Side-chain substitutions in a minibinder against a Ruminococcus conserved domain protein

A phenylalanine on a strand of the target, a conserved domain protein from Ruminococcus, lies where two helices of a 91-residue minibinder meet its surface. The structures and binding effects described here are computed rather than measured, and remain predictions however plausible they seem.

Target sequence: MIIGDPYRFSVIFDRVEEWNEIENVNNGFFALCLDGKIFPKYMINAIIETSLHDVLSVLKAIPEDGDMFCLETEVCFKTIYDRVFPDDYDADDDYRYLLSPYALTDENCFIFILKNRDKVRIMGAELKYDIENSTHIFDDAEISVVELTENDIQQIIDKIEVYTH

Starting binder sequence: MSEDEPSIEALNEALRIILAIFREALEEAEKLEESGDDDPEKIQDIIDRARAEAIETLGLDDDDDDDPPRDFIMQVIDMFAEGFIRRFIFR

In silico complex, binder last:
């Protein structure tokens, strides 16, 4: 099932009945599409309800950040990443910007969302991981960016909620 | 509806077809795995057949390259094929 526009922003998921022999969990594939690109680029097994609820909770509470919105794309993406995943052990994580559920971030796919008034921006990249330094590499990251309206986001919310209930 | 603007219904139908083809491939690969006859070459043959069947069924063989729906559908097929490789060959 595809909800939204894969050339702007969409969610792609479906149950894989062969993965659900125990019937206690709705296992399937789950991905996000941004600017006609699929994240991650390979099928992963995910719990569909958990992934959808995580996406819904972020879409319903998009952070207003006009100053961040005015930054250049690469600077904006890195600054949000550092707020979501601060190096400082004492710093507070700000997961309000994190649209990608754990299943995607575990695959090094990071998708962030913010708004400036009625303009919503979604930015996504697959980052390389430097095992030696235990950090992600930003230098050559291809960052996909789309802009939607709050009404576009509400339509996606409504369709996901029909599926979940 | 414009010829260059795919309907969400058409994309969902393509996804359903791809999923059905790869579900059959999954069952075949699992039977090989259960019997201990799952060498990488046999698994790769299953993947290649599933990918080729999806491409043929959806009419994607070297069509007009300025067709964005074709590019997106090819990414979906490659997502399933790559996930299959990771599960059965590089697990």
């Amino acid at each position: 099932m595809i909800i939204g526009d894969p050339y702007r922003f969409s969610v792609i998921f479906d149950r894989v009945e062969e993965w659900n022999e125990i019937e206690n969990v709705n296992n399937g594939f789950f991905a996000l599409c941004l600017d006609g690109k699929i994240f991650p680029k390979y099928m992963i097994n995910a719990i569909i309800e958990t992934s959808l609820h995580d996406v819904l909770s972020v879409l319903k509470a998009i952070p207003e950040d006009g100053d961040m919105f005015c930054l250049e794309t690469e600077v904006c993406f890195k600054t949000i990443y550092d707020r979501v995943f601060p190096d400082d052990y004492d710093a507070d994580d700000d997961y309000r910007y994190l649209l990608s559920p754990y299943a995607l971030t575990d695959e090094n796919c990071f998708i962030f969302i913010l708004k400036n008034r009625d303009k919503v921006r979604i930015m996504g990249a697959e980052l390389k991981y430097d095992i030696e330094n235990s950090t992600h590499i930003f230098d050559d990251a291809e960052i996909s960016v789309v802009e939607l309206t709050e009404n576009d986001i509400q339509q996606i919310i409504d369709k996901i909620e029909v599926y979940t209930h | 509806m414009s010829e260059d603007e795919p309907s969400i219904e058409a994309l969902n139908e393509a996804l359903r077809i791809i999923l059905a083809i790869f579900r059959e491939a999954l069952e075949e690969a699992e039977k090989l795995e259960e019997s201990g006859d799952d060498d990488p070459e046999k698994i790769q043959d299953i993947i290649d057949r599933a990918r080729a069947e999806a491409i043929e069924t959806l009419g994607l063989d070297d069509d007009d390259d300025d067709d964005p729906p074709r590019d997106f559908i090819m990414q979906v097929i490659d997502m399933f094929a790559e996930g299959f490789i990771r599960r059965f060959i590089f697990r």

This residue, target Phe29, is met by Leu15 and Leu19 from the binder's first helix and by Met79 and Phe80 from its third. Nearby, binder Phe72 sits among target Pro6, Tyr7, Ile12, Cys33 and Ile38. Each candidate carries substitutions in the binder and is compared with the running best, initially the starting design.

1. With asparagine in place of Gly83 and isoleucine in place of Arg86, predicted binding is much weaker. In the starting third helix, Gly83 grazes target Tyr42 and Met43, while Arg86 rests against Tyr42. The candidate has no reliably modelled position on the target. Asparagine may crowd a spot that suits glycine, but the two effects cannot be separated, and neither substitution is kept.

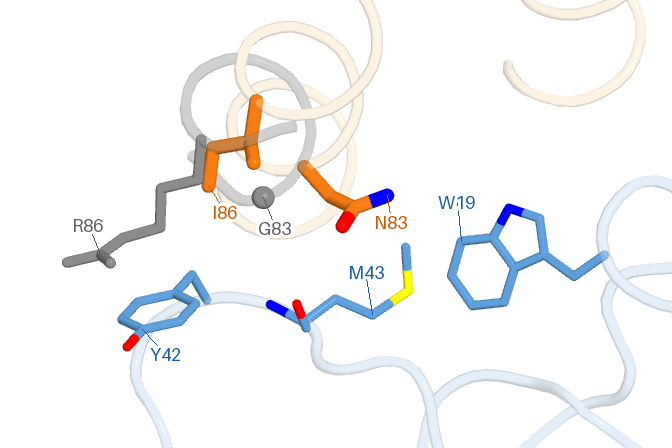
Asparagine in place of Gly83 and isoleucine in place of Arg86, with old side chains gray, new ones orange, and target Trp19, Tyr42 and Met43 blue. In every panel, a dashed line is a polar contact in that particular model; the description keeps to bonds found in a majority of the models.

2. Leucine in place of Met79 is expected to reduce affinity. Methionine touches target Phe29, Lys41, Tyr42 and Met43. Leucine retains the last two and the backbone hydrogen bond with Met43, but loses Phe29 and Lys41, probably because its branched side chain has less reach. Methionine stays.

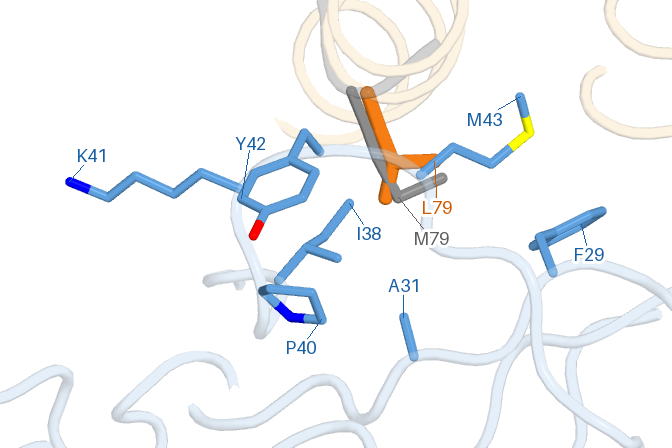
Leucine in place of Met79, among target Phe29, Lys41, Tyr42 and Met43.

3. Leucine in place of Pro68, with tryptophan in place of Arg87, leaves predicted binding essentially unchanged. At one end of the third helix, tryptophan finds a new contact with target Trp19. At the other, position 68 loses its backbone hydrogen bond to target Tyr7, although binder Pro69 now leans on that ring. Gains and losses may cancel, and the pair is not retained.

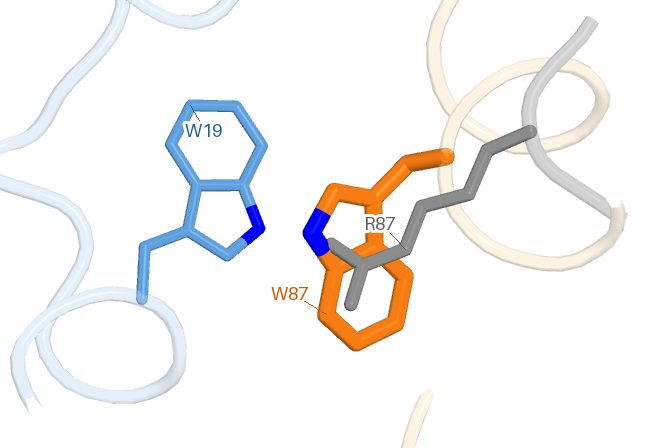
Tryptophan in place of Arg87, beside target Trp19.

4. Asparagine in place of Phe72 and tyrosine in place of Phe80 are predicted to impair binding severely. The original rings cover largely nonpolar surfaces, around target Ile38 for Phe72 and at target Phe29 and Met43 for Phe80. Burying polar groups there is plausibly costly, but the candidate's modelled complex is too uncertain to show new contacts. Both phenylalanines remain.

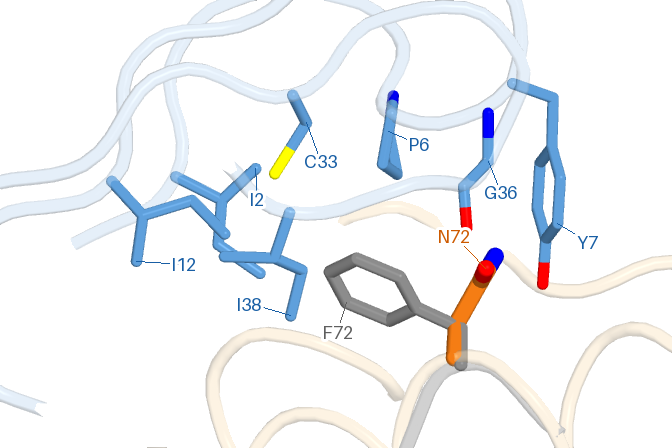
Asparagine in place of Phe72, overlaid on the earlier pose near target Pro6, Tyr7, Ile12, Cys33 and Ile38.

5. With phenylalanine in place of Met79, predicted affinity is much higher. The ring preserves the contacts of methionine, including the backbone hydrogen bond with target Met43, and also reaches target Ala31 and Ile38. Together with the leucine result, this suggests a hydrophobic hollow that a broad aromatic side chain fills more completely. This candidate becomes the running best.

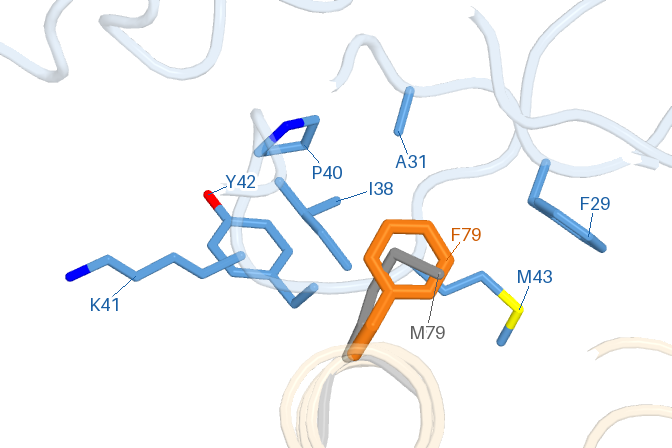
Phenylalanine in place of Met79, among target Phe29, Ala31, Ile38, Lys41, Tyr42 and Met43.

6. Phenylalanine in place of Leu15 makes little difference to predicted affinity. In the running best, this first-helix leucine lies against target Met1, whereas the ring extends to target Ile2, Ile12 and Phe29 as well. The contacts do not explain why wider coverage brings no benefit, and leucine is kept.

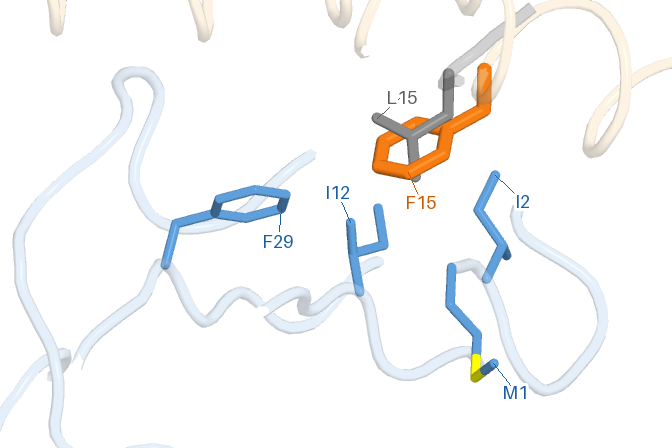
Phenylalanine in place of Leu15, near target Met1, Ile2, Ile12 and Phe29.

7. For threonine in place of Ser2 and glutamate in place of both Ser7 and Arg23, predicted binding is stronger. Positions 2 and 7 make no lasting target contact before or after. On the first helix, Arg23 hydrogen-bonds to the backbone of target Arg15, while Glu23 lies against target Glu17 and bonds to its backbone. Binder Glu5 also gains a salt bridge with target Lys159, although binder Asp4 approaches the like-charged target Asp5. No single substitution can be credited, and all three are carried forward.

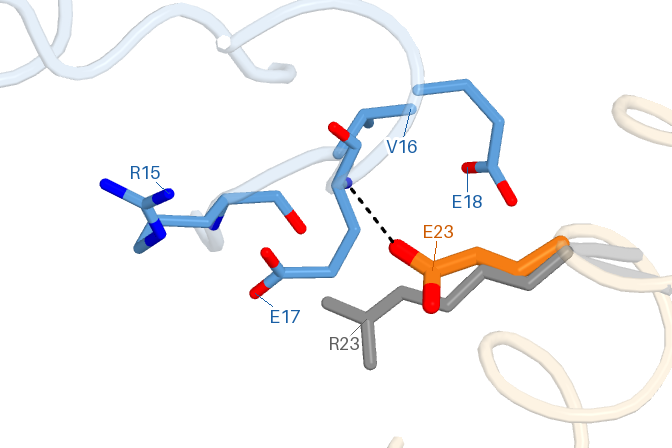
Glutamate in place of Arg23, alongside target Arg15, Val16, Glu17 and Glu18.

8. With leucine in place of Val76 and lysine in place of Arg86, predicted binding is about the same. Leucine firms up a marginal contact with target Ile38. Lysine stays against target Tyr42, adding a hydrogen bond to it and a salt bridge with target Glu107. Binder Phe79, however, loses touch with target Lys41, which may offset these additions. Neither substitution is adopted.

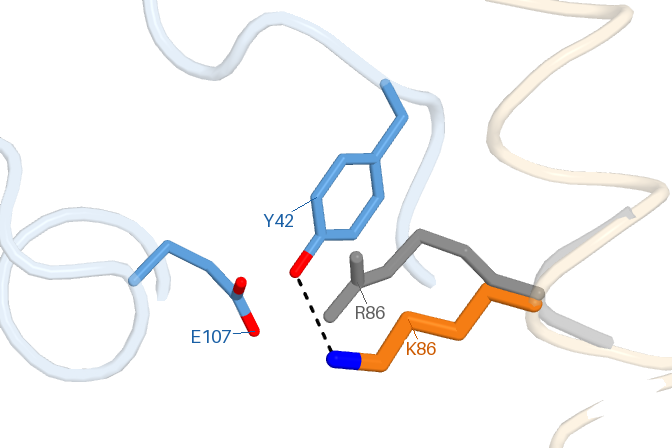
Lysine in place of Arg86, with target Tyr42 and Glu107.

9. Asparagine in place of Asp4, leucine in place of Glu23 and methionine in place of Glu30 give no appreciable change in predicted affinity. Asparagine turns a like-charge encounter with target Asp5 into a hydrogen bond, and methionine settles against target Glu18. Conversely, leucine gives up the hydrogen bond to target Glu17, and binder Leu15 parts from target Phe29. The exchange appears even, so the running best stands.

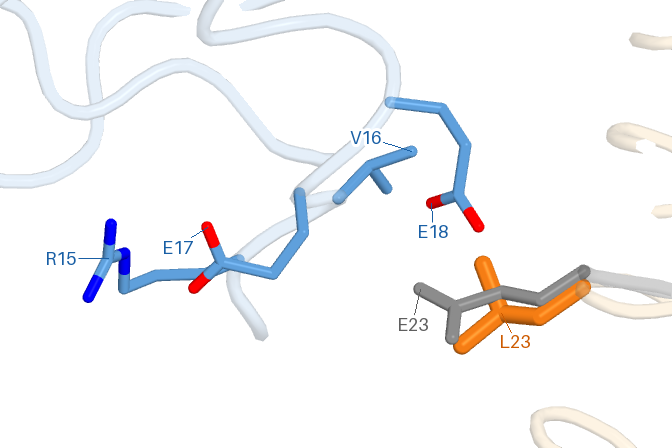
Leucine in place of Glu23, near target Val16, Glu17 and Glu18.

10. Histidine in place of Met1 is expected to leave affinity much as it is. At the binder's amino terminus, methionine only brushes the target, including Asp5 and Arg8, and histidine finds no stable partner. Little seems to be lost or gained, and the candidate is set aside.

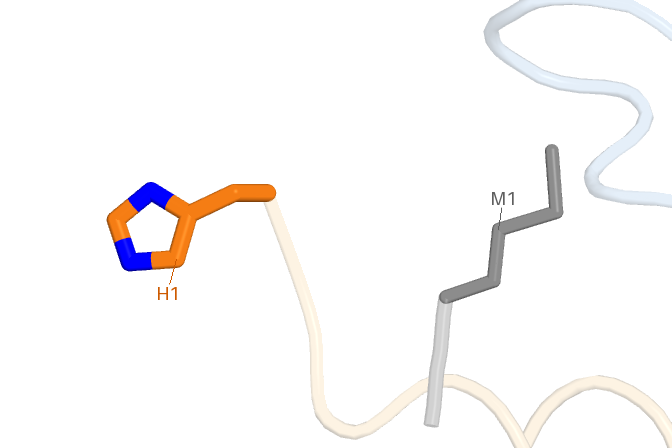
Histidine in place of Met1, with the old binder overlaid on the new pose and no target residue close enough to draw.

11. Aspartate in place of Phe72, combined with tyrosine in place of Phe80, is expected to reduce affinity sharply. No dependable bound arrangement emerges. A carboxylate would probably be poorly accommodated among target Pro6, Ile12 and Ile38, but the tyrosine, shared with candidate 4, could contribute to both outcomes. The pair is discarded.

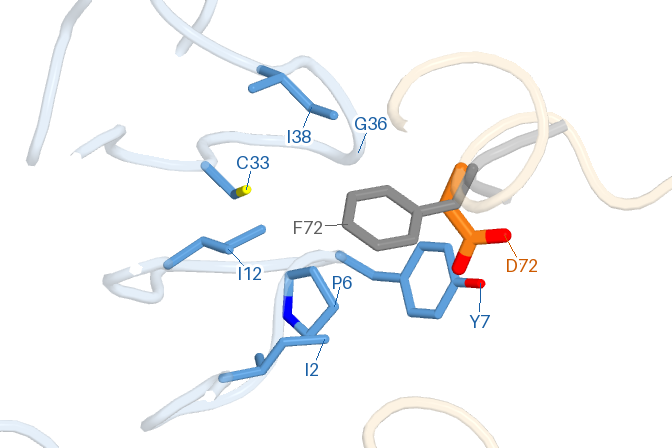
Aspartate in place of Phe72, overlaid on the earlier pose near target Pro6, Tyr7, Ile12, Cys33 and Ile38.

12. With serine in place of Glu27, predicted binding is effectively unchanged. This first-helix glutamate lies close to the negative charge of target Glu18, which serine scarcely reaches. Any repulsion relieved is presumably small, perhaps because water screens it. Glutamate remains.

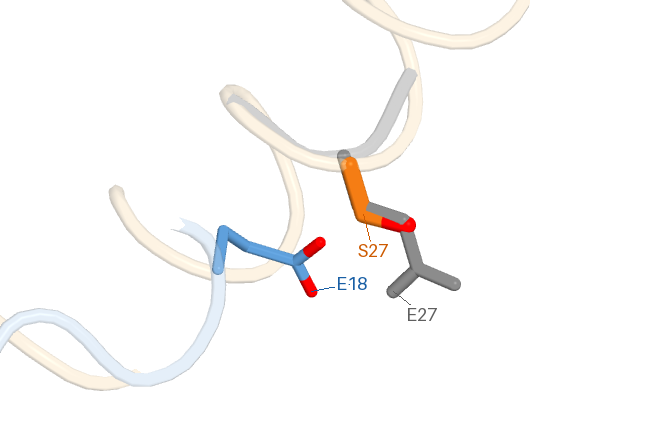
Serine in place of Glu27, beside target Glu18.

13. For lysine in place of Leu11, isoleucine in place of Leu15 and tyrosine in place of Phe72, predicted affinity is far lower. In the running best, Leu11 and Phe72 both touch target Pro6, and Leu15 covers target Met1, Ile2 and Phe29. A charge, altered branching or a hydroxyl could each disturb this nonpolar cluster. The candidate cannot be placed with confidence, leaving the cause unresolved, and it is dropped.

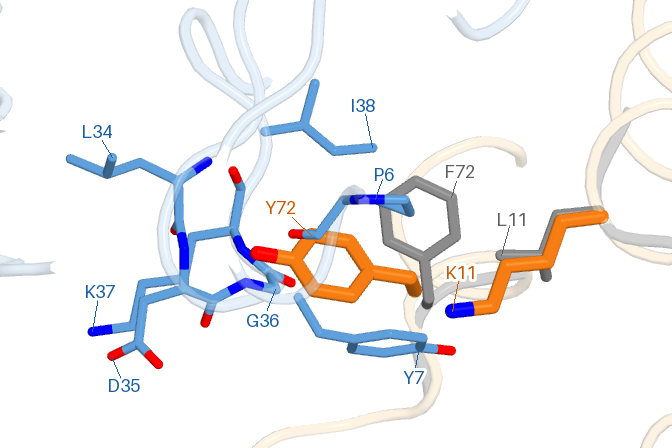
Tyrosine in place of Phe72 and lysine in place of Leu11, overlaid on the earlier pose near target Pro6, Tyr7 and Ile38.

14. Histidine in place of Met1 and alanine in place of Glu3 are predicted to improve binding. Glu3 has no steady partner, whereas alanine touches target Tyr7 and hydrogen-bonds through its backbone to target Asp5. Histidine also meets Tyr7, binder Glu7 hydrogen-bonds to it, and binder Thr2 reaches target Arg8, while binder Asp4 no longer crowds target Asp5. Since histidine alone is neutral in candidate 10, alanine appears to matter, alone or with histidine, perhaps by removing negative charge near that target aspartate. Both enter the running best.

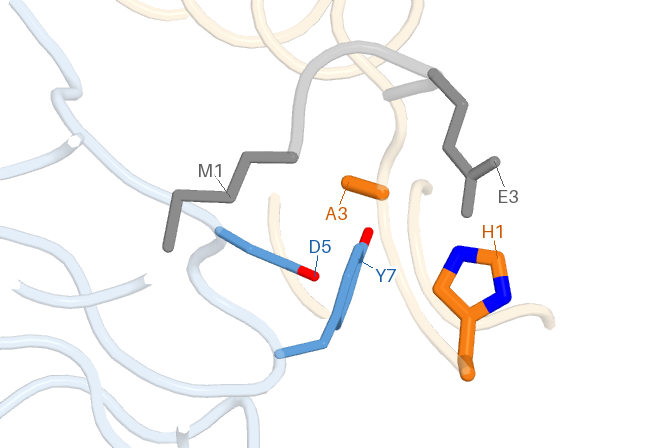
Histidine in place of Met1 and alanine in place of Glu3, near target Asp5 and Tyr7, with the old binder overlaid on the new pose.

15. Leucine in place of Ile8 yields similar predicted affinity. Either side chain only skims the target around Gly4 and Asp5, suggesting a peripheral position on the first helix. Elsewhere, target Tyr7 loses contact with binder Pro68 and Phe72 but gains packing from binder Glu7. Isoleucine is retained.

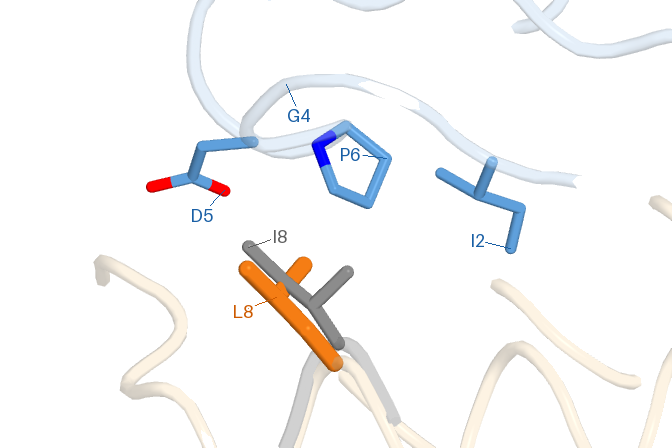
Leucine in place of Ile8, near target Ile2, Gly4, Asp5 and Pro6.

The best design overall is candidate 14, which differs from the start by His1, Thr2, Ala3, Glu7, Glu23 and Phe79. Its interface is modelled with confidence, and its predicted binding is much stronger than that of the starting design.

Final binder sequence: HTADEPEIEALNEALRIILAIFEEALEEAEKLEESGDDDPEKIQDIIDRARAEAIETLGLDDDDDDDPPRDFIMQVIDFFAEGFIRRFIFR

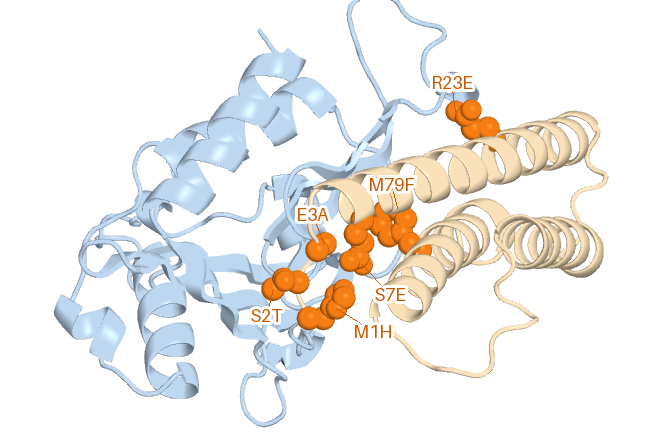
The final complex, with the target pale blue, the binder pale orange and side chains that differ from the start as orange spheres.

Against this target, the predictions favor a hydrophobic core built on binder Leu11, Leu15, Leu19, Phe72, Phe79 and Phe80. The clearest preference is at position 79, where phenylalanine spans target Phe29, Ala31 and Ile38 and outperforms methionine, which in turn outperforms leucine. Position 15 accepts leucine or phenylalanine. At the rim, the predictions favor a less acidic amino terminus lying against target Asp5 and Tyr7, and accept arginine or lysine at position 86 beside target Tyr42. Binder Glu23 is supported only as part of a group and appears replaceable. On the evidence of combined substitutions, polar or charged side chains at positions 11, 72 and 80 are best avoided, as is enlarging Gly83 while replacing Arg86 with isoleucine.